# Side-chain swaps in an antibody Fv against a Brevundimonas nucleotidyltransferase family protein

Target (possibly one domain of the protein): MAATLTRPLLRDQALTRLRDLESRLRQMGIVSLFLFGSTARDEAGPDSDVDLFGDLDPERHFGFAYFGLSGEIGDLIGQKVDFMSRESLHPMLKDRIIASGVRVF

Starting Fv: VH: QVQLQQPGADLVRPGVSVKLSCKASGYTFTWHWMNWVKQRPGQGLEWIGMIDPSGSDIRLSQKFKDKATLTVDKSSSTAYMQLSSPTSEDSAVYYCARLDALRPAFLYWGQGTLVTVSA VL: DIVLTQSPASLTVSLGQRATISCRASKSLLIGGNNLLEWYQQKPGQPPKLLIYRASRLESGIPARFSGSGSRTDFTLTINPVEADDVATYYCQQSLELPVTFGGGTKLEIK

Here is the predicted structure of the unmutated complex.
């Protein structure tokens, strides 16, 4: 059999998995979470990440740990994730990303 | 279980680039940054940098910007670090390591590759 | 870059006694109620092994005779009681910012 491609998640599948994890993700210090990008539009291809942005608990700084958040969320939902804090969104894209975000919690 | 496999040793002539490997298993390779750490004999640990194995994002310590080049081969779940223009200062054990975000800390380490740059 | 200074560079203790290792940071590691300082044990020929994270949290599987304390810039690893298996070099690491930096190490030996 040729290499098996990972099937992208539908928007509602991604939302369901992420919402089921709300308490775990809040315990990690994520206080708000939004889905955006191709998954949010049901346009994800085989190589698409699940694009997320959110707010981090201001009483907790992640420091170096910030670079591990995407992988941890990905392991929990079973899909490649690209997580960005709201403040790390690219300035030229930030308003569009925020406007297009689908609230997870 | 997460495993990071490295060759035990590499003998290198001065000035001849060397490419070190770290083969990952037990997790989804492309979902986690891979880190590299240098340890000279009898000395401490220095973080070299890290690569997102999707192949597009690299963060290097300023000290190593002109010394180390990080790459990956996604199909073999292998991370690489190339040392350019090796000198005796580059003789060290080189580890690959993966971050656990919840600690945070390097929870998973390779066994290290001893690089010896001959005079 | 954040500099971590460990002391002493080497330490010799008798079995059953207390060992105390210091790590001092060049800037506060306290952010949002967390001290982003880790402790590792390294035995010869092995990679480092995580002992303590966030200054005081004991990693799973590590004996309770290891403990971490301190805040902001001054941190301590305590081994009490010291056992033969504890012969190793110990490193602190800050996880606050890039580049990640380590202390110079403390070698523990048994008398």
């Amino acid at each position: 059999m040729a290499a098996t491609l990972t099937r992208p998640l539908l928007r509602d599948q991604a939302l369901t998995r992420l919402r089921d994890l709300e308490s775990r993700l809040r315990q990690m210090g994520i206080v708000s979470l939004f889905l955006f990008g191709s998954t949010a539009r049901d346009e994800a291809g085989p190589d698409s990440d699940v694009d997320l942005f959110g707010d981090l608990d201001p009483e907790r700084h992640f420091g170096f740990a910030y670079f591990g958040l995407s992988g941890e969320i990905g392991d929990l939902i079973g899909q490649k994730v690209d997580f960005m804090s709201r403040e790390s969104l690219h300035p030229m894209l930030k308003d569009r990303i925020i406007a297009s975000g689908v609230r997870v919690f | 279980q997460v495993q990071l496999q490295q060759p035990g040793a590499d003998l290198v002539r001065p000035g001849v680039s060397v490419k070190l490997s770290c083969k990952a298993s037990g997790y989804t390779f492309t979902w986690h940054w891979m880190n590299w750490v240098k340890q000279r004999p009898g000395q401490g640990l220095e973080w070299i940098g890290m690569i997102d194995p999707s192949g597009s994002d690299i963060r290097l310590s300023q000290k190593f910007k002109d010394k180390a080049t990080l790459t990956v081969d996604k199909s073999s779940s292998t991370a690489y670090m190339q040392l350019s223009s090796p000198t005796s200062e580059d003789s060290a054990v080189y580890y690959c390591a993966r971050l656990d975000a919840l600690r945070p800390a390097f929870l998973y380490w390779g066994q290290g590759t001893l690089v010896t740059v001959s005079a | 870059d954040i500099v971590l200074t460990q002391s002493p560079a080497s330490l010799t203790v008798s079995l059953g006694q207390r060992a105390t290792i210091s790590c001092r940071a060049s800037k506060s590691l306290l952010i949002g109620g967390n001290n982003l300082l880790e402790w590792y044990q390294q035995k010869p020929g092995q990679p480092p092994k995580l002992l303590i994270y966030r200054a005081s949290r004991l990693e799973s599987g590590i004996p309770a005779r290891f403990s971490g304390s301190g805040s902001r810039t001054d941190f301590t690893l305590t081994i009490n009681p010291v056992e033969a298996d504890d012969v190793a070099t110990y490193y602190c690491q800050q996880s606050l910012e890039l580049p990640v930096t380590f202390g110079g190490g403390t070698k523990l030996e048994i008398k």

The site comprises helical target residues, including F64, A65, F67 and D75, and loop residues, including D57–F62 and G78–K80. Binder residues are marked HC (heavy chain) or LC (light chain) and numbered sequentially along each chain; unmarked residues belong to the target. All structures and binding outcomes come from computation, with no experimental measurement.

## 1. HC D100N

With HC D100N in place, predicted binding is stronger than for the starting design. The CDR-H3 aspartate has no stable target contact, and the asparagine only grazes E72. Removing a negative charge near that glutamate may help. LC N34 also gains a hydrogen bond to the E59 backbone. The swap is kept.

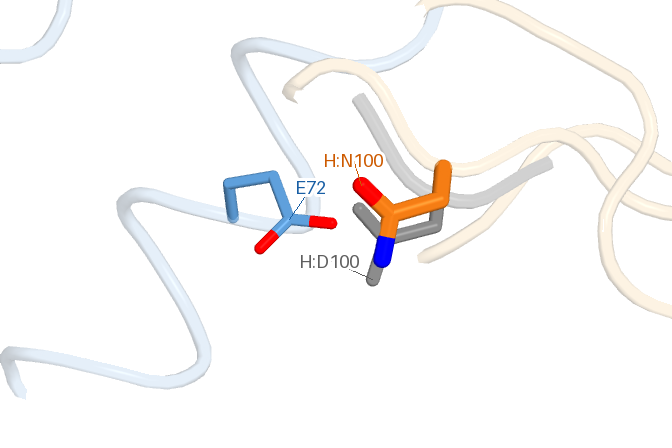
HC D100N beside E72, with the old side chain in gray, the new one in orange and target residues in blue. These views use one predicted model apiece and draw its polar contacts as dashes; the text goes by what most predictions agree on, which may be fewer bonds.

## 2. HC H32S

Against the best design so far, HC H32S loses heavily on predicted affinity. The CDR-H1 histidine rests on G71 and hydrogen-bonds to D75, whereas the variant cannot be placed reliably on the target. Serine is probably too short to do both jobs, and histidine stays.

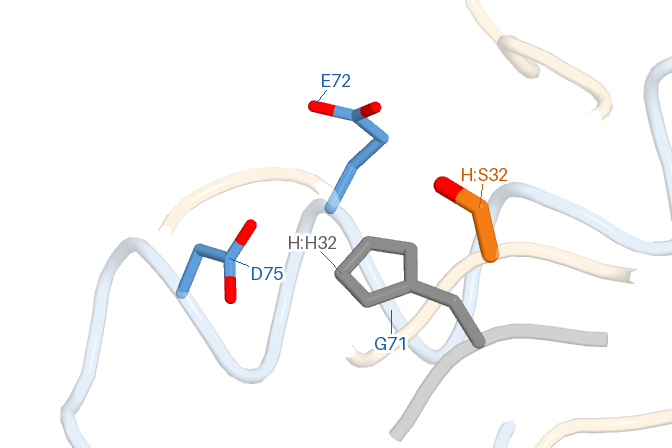
HC H32S overlaid on the earlier design's pose, with G71, E72 and D75.

## 3. LC N34W

The likely effect of LC N34W is that binding gets neither stronger nor weaker. This CDR-L1 position trades its hydrogen bond to the E59 backbone for packing against R60. An indole ring can lie favorably along an arginine, perhaps offsetting the lost bond. Asparagine is retained.

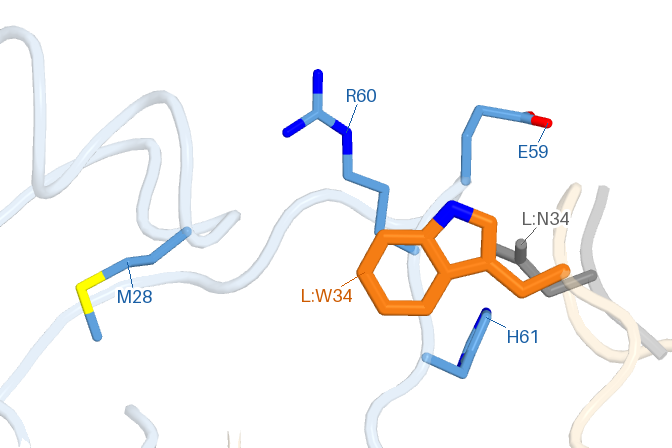
LC N34W with M28, E59, R60 and H61.

## 4. LC I31K and LC G33R

Together, LC I31K and LC G33R are expected to strengthen the complex. In CDR-L1, the lysine lies against H61 as the isoleucine did. The glycine only brushes E59, but the arginine packs on E59 and R60, makes a backbone-to-backbone hydrogen bond with E59 and forms a salt bridge with D57. It also brings positive charge near R60, and LC N34 loses its bond to E59.

A closer fit to this loop could explain the gain, though neither swap can be credited alone. Both are carried forward.

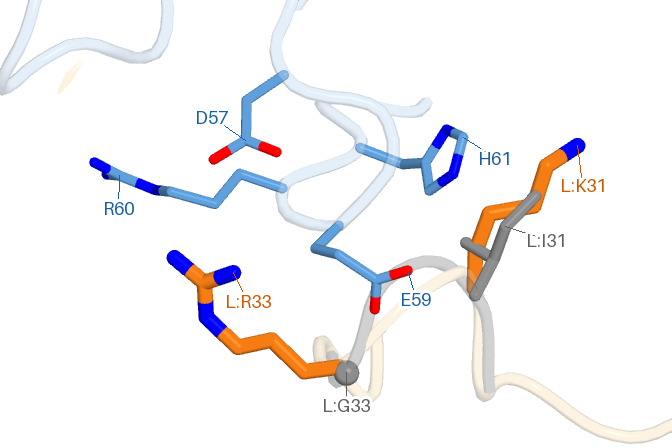
LC I31K and LC G33R with D57, E59, R60 and H61.

## 5. LC S95D

Taken alone, the LC S95D variant is predicted to bind about as tightly as the best design so far. Serine and aspartate at this CDR-L3 position make the same backbone-to-backbone hydrogen bond with F64, an interaction that needs no particular side chain. Serine stays.

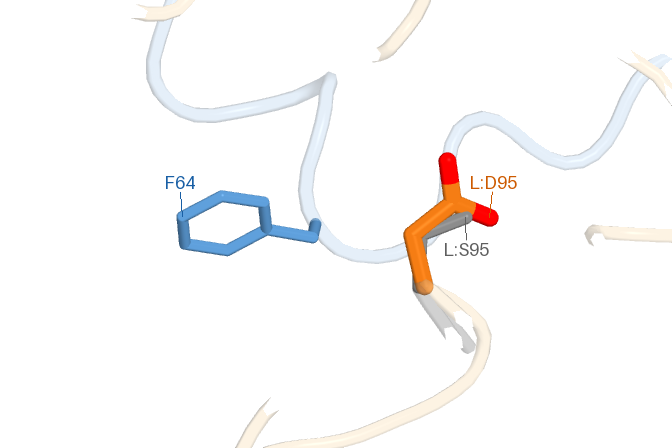
LC S95D beside F64.

## 6. HC N100T and LC R33E

The computed outcome of HC N100T with LC R33E is a loss of binding strength. The threonine grazes A65 and G68 instead of E72. The glutamate keeps the backbone bond to E59 but gives up the D57 salt bridge and R60 packing, and sets its negative charge beside E59. HC R98 loses a salt bridge with E72, while HC A101 gains packing there.

Repulsion from the acidic loop is a plausible cause, but the threonine may also contribute. Neither swap is kept.

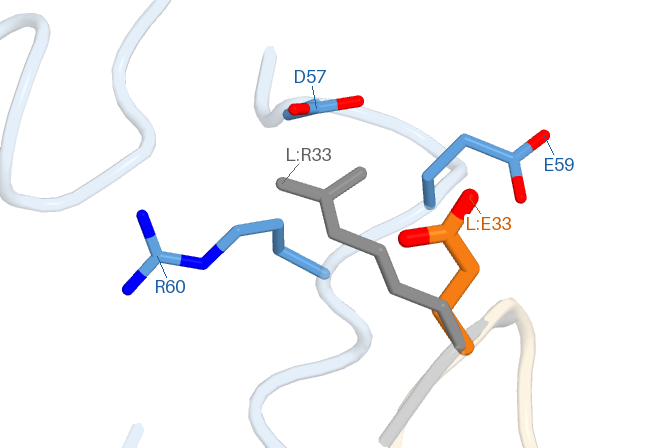
LC R33E with D57, E59 and R60.

## 7. HC L99G

With HC L99G in place, modelled binding is far weaker than for the best design so far. The CDR-H3 leucine packs against F64, A65 and F67, and the variant has no dependable bound arrangement. Glycine presumably leaves a gap at this hydrophobic patch and may loosen the loop. Leucine remains.

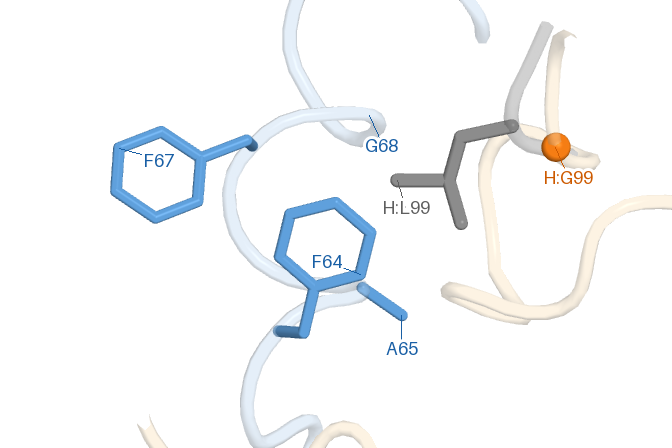
HC L99G overlaid on the earlier design's pose, with F64, A65, F67 and G68.

## 8. HC W31P and HC L99V

The variant carrying HC W31P and HC L99V loses by a wide margin on predicted affinity. The CDR-H1 tryptophan spans G74, D75, G78, Q79 and K80, and the leucine covers the F64 patch. Proline and valine are both smaller and restrict the backbone more, which could disturb either area. The variant's placement is too uncertain to show new contacts, and the cost cannot be divided between the swaps. Both are discarded.

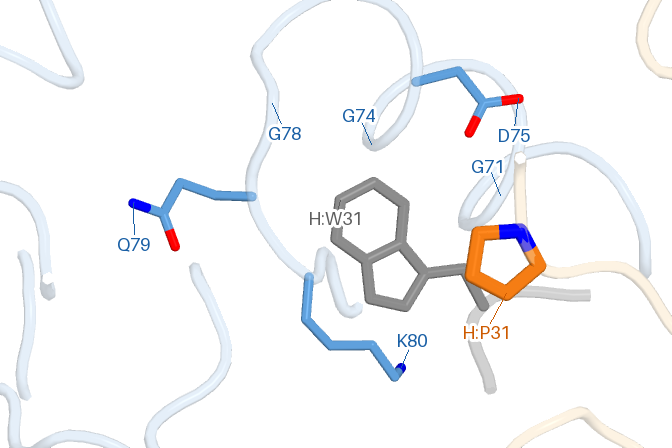
HC W31P overlaid on the earlier design's pose, with G71, G74, D75 and G78–K80.

## 9. HC L102T and LC S95N

The likely effect of HC L102T with LC S95N is little change in binding. Threonine in CDR-H3 still packs on M28, and asparagine preserves the backbone bond to F64. Both positions appear tolerant, although opposing effects could cancel. The pair is not adopted.

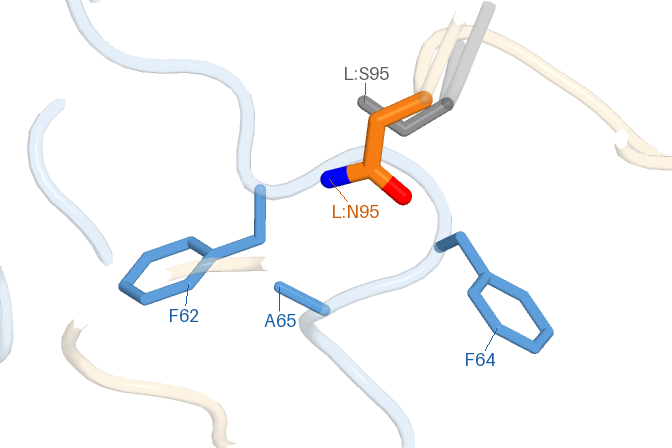
LC S95N with F62, F64 and A65.

## 10. HC N35D

HC N35D is expected to weaken the complex greatly. The CDR-H1 asparagine makes only marginal contact with F64, yet the variant finds no reliable position on the target. So light a contact does not explain the loss; one possibility is the cost of burying a charge near the aromatic ring. Asparagine stays.

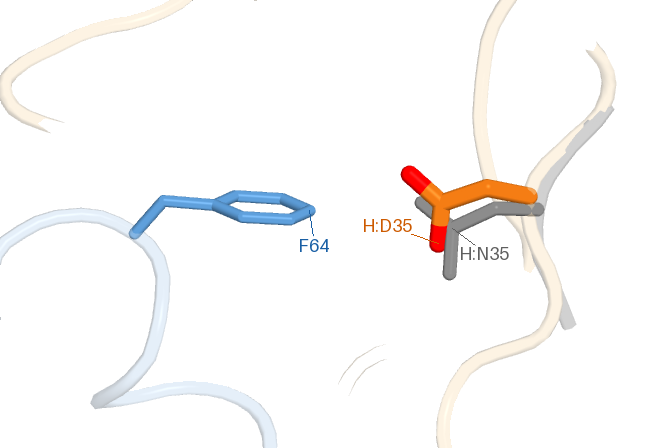
HC N35D overlaid on the earlier design's pose, beside F64.

## 11. HC P104D

On its own, HC P104D is predicted to bind the target more tightly than the best design so far. The CDR-H3 proline only skims A65, whereas aspartate packs against it and forms a salt bridge with R60. Nearby, HC A101 gains packing on A65 and hydrogen bonds from its backbone to R60 and E72. The charge pair and a better-seated loop probably both contribute. The swap is carried forward.

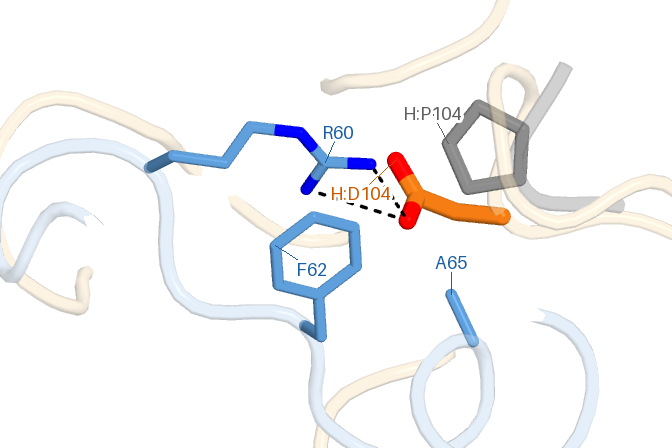
HC P104D with R60, F62 and A65.

## 12. HC W31R and LC R54M

For HC W31R with LC R54M, the computed outcome is a large loss of binding. The new arginine retains most of the tryptophan's packing, though not on K80, and adds a D75 salt bridge and hydrogen bonds to the G78 and Q79 backbones. In CDR-L2, methionine removes a like charge near R60 but also most of the packing there.

HC D104 gains a bond to the A65 backbone, while HC A101 loses its bonds to R60 and E72 and its E72 packing. The new polar contacts apparently cannot offset these losses, though either swap could be responsible. Neither is kept.

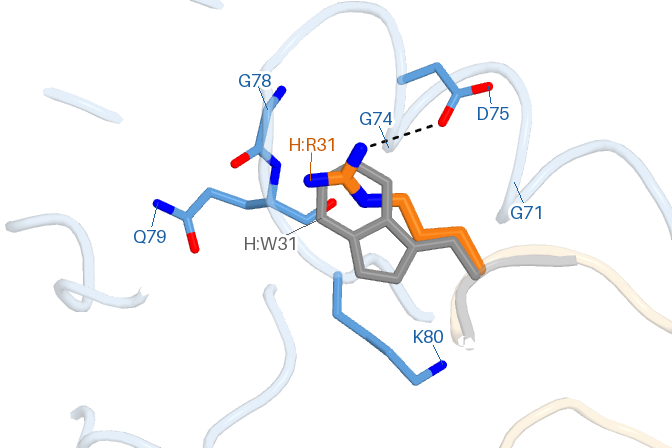
HC W31R with G71, G74, D75 and G78–K80.

## 13. LC L98F

With LC L98F in place, predicted binding is about the same as for the best design so far. Leucine and phenylalanine in CDR-L3 both pack on F64 and F67, and HC A101 loses its packing on E72. The extra aromatic bulk seems to offer no net benefit, so leucine remains.

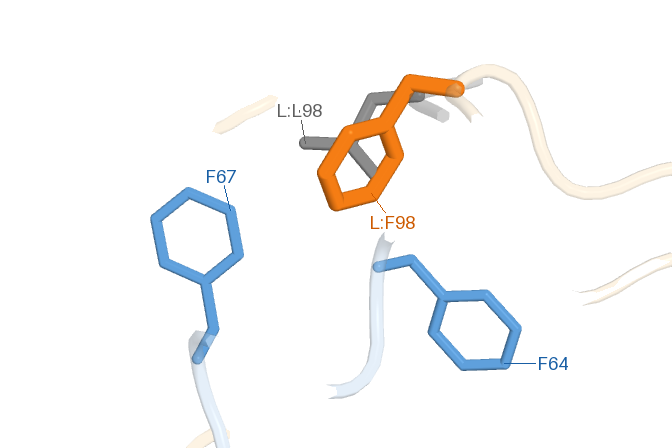
LC L98F with F64 and F67.

## 14. LC R33A

Against the best design so far, LC R33A ties on predicted affinity. Alanine loses the D57 salt bridge but keeps the packing on E59 and the backbone-mediated hydrogen bonds to it. The bridge therefore looks dispensable, and was perhaps not the source of the gain in candidate 4. Arginine is retained.

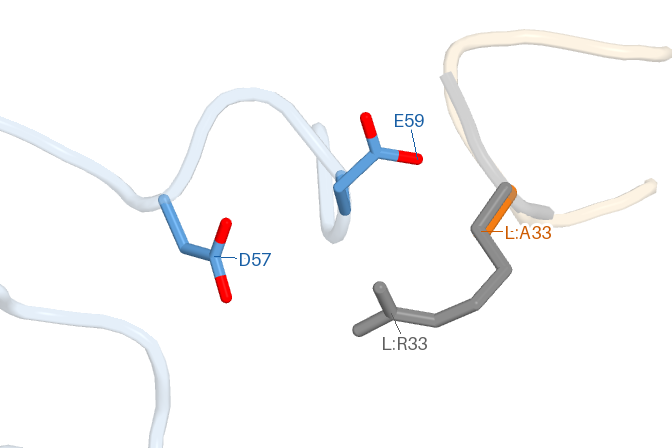
LC R33A with D57 and E59.

## 15. LC K31Q

LC K31Q is likely to leave binding essentially as it is. Glutamine lies against H61 just as lysine does, suggesting that this contact needs no positive charge. Lysine stays.

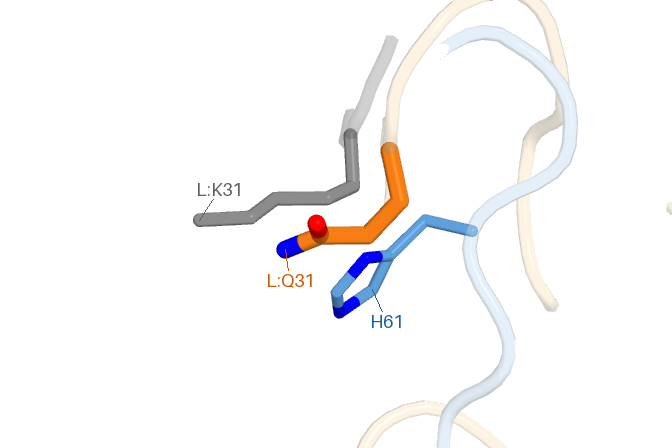
LC K31Q beside H61.

## 16. LC R33T and LC L98A

Combined, LC R33T and LC L98A are expected to leave the complex about as stable as before. Threonine gives up the D57 bridge but still packs on E59 and hydrogen-bonds to its backbone. Alanine keeps F64 and loses F67, and LC L36 leaves H61. New contacts with F64, packing from HC W47 and a backbone bond from LC L96, may compensate. The pair is not adopted.

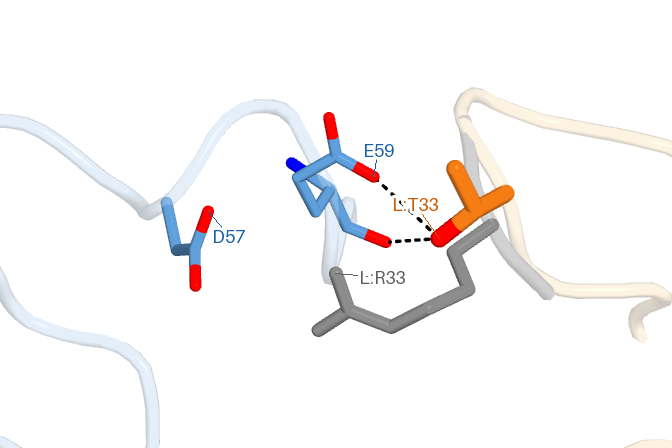
LC R33T with D57 and E59.

## 17. HC W31D and LC V100A

The variant with HC W31D and LC V100A is predicted to bind less tightly than the best design so far. Aspartate keeps only the tryptophan's K80 packing and places negative charge near D75. The CDR-L3 alanine still meets F64, as valine did. HC M50 loses F64, and HC L99 and HC A101 lose A65. In exchange, LC S95 packs on F64, HC H32 bonds to the G71 backbone and LC R33 pairs with E59.

Lost packing and repulsion could explain the decline, but the swaps' separate effects are unresolved. Both are discarded.

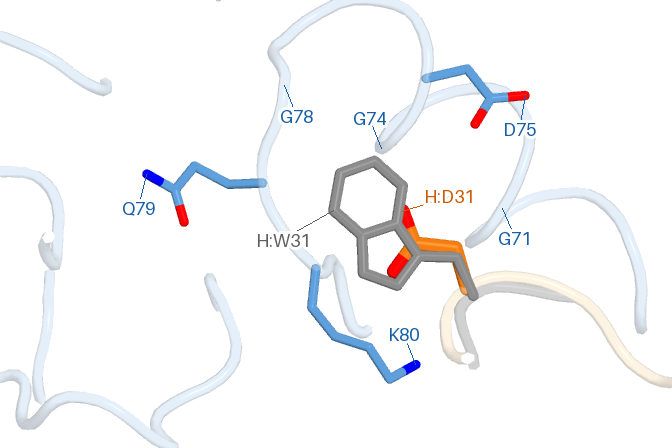
HC W31D with G71, G74, D75 and G78–K80.

## Final design and target preferences

The best design overall is candidate 11, carrying HC D100N, HC P104D, LC I31K and LC G33R. Its interface is modelled with confidence, and its predicted binding is far stronger than that of the starting Fv.

Final Fv: VH: QVQLQQPGADLVRPGVSVKLSCKASGYTFTWHWMNWVKQRPGQGLEWIGMIDPSGSDIRLSQKFKDKATLTVDKSSSTAYMQLSSPTSEDSAVYYCARLNALRDAFLYWGQGTLVTVSA VL: DIVLTQSPASLTVSLGQRATISCRASKSLLKGRNNLLEWYQQKPGQPPKLLIYRASRLESGIPARFSGSGSRTDFTLTINPVEADDVATYYCQQSLELPVTFGGGTKLEIK

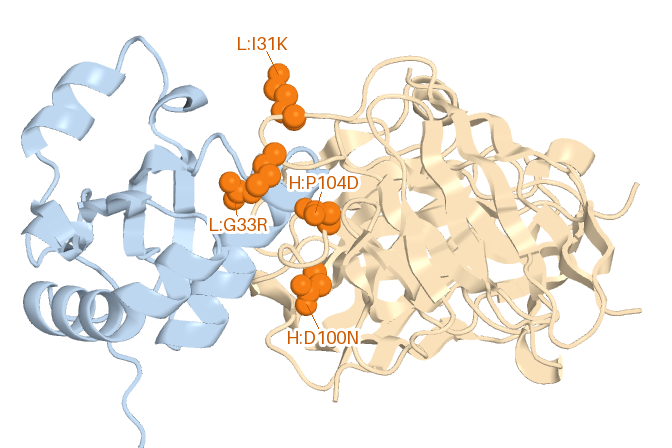
The whole final complex, with the target in pale blue, the binder in pale orange and side chains that differ from the start as orange spheres.

The predictions favor hydrophobic cover for F64 and F67, supplied by HC L99 along with HC W33, HC M50, HC F106, LC L98 and LC V100. They favor histidine at HC 32 for G71 and D75, aspartate at HC 104 opposite R60, and neutral asparagine at HC 35 and HC 100. The broad tryptophan at HC 31 also seems worth keeping: every candidate replacing it fares worse, although each carries a second swap.

LC 31, LC 33, LC 34, LC 95 and LC 98 accept varied side chains, with LC 33 and LC 95 bonding largely through their backbones. The predictions argue against serine at HC 32, glycine at HC 99 and aspartate at HC 35 and, more tentatively, against acidic side chains facing E59, E72 or D75.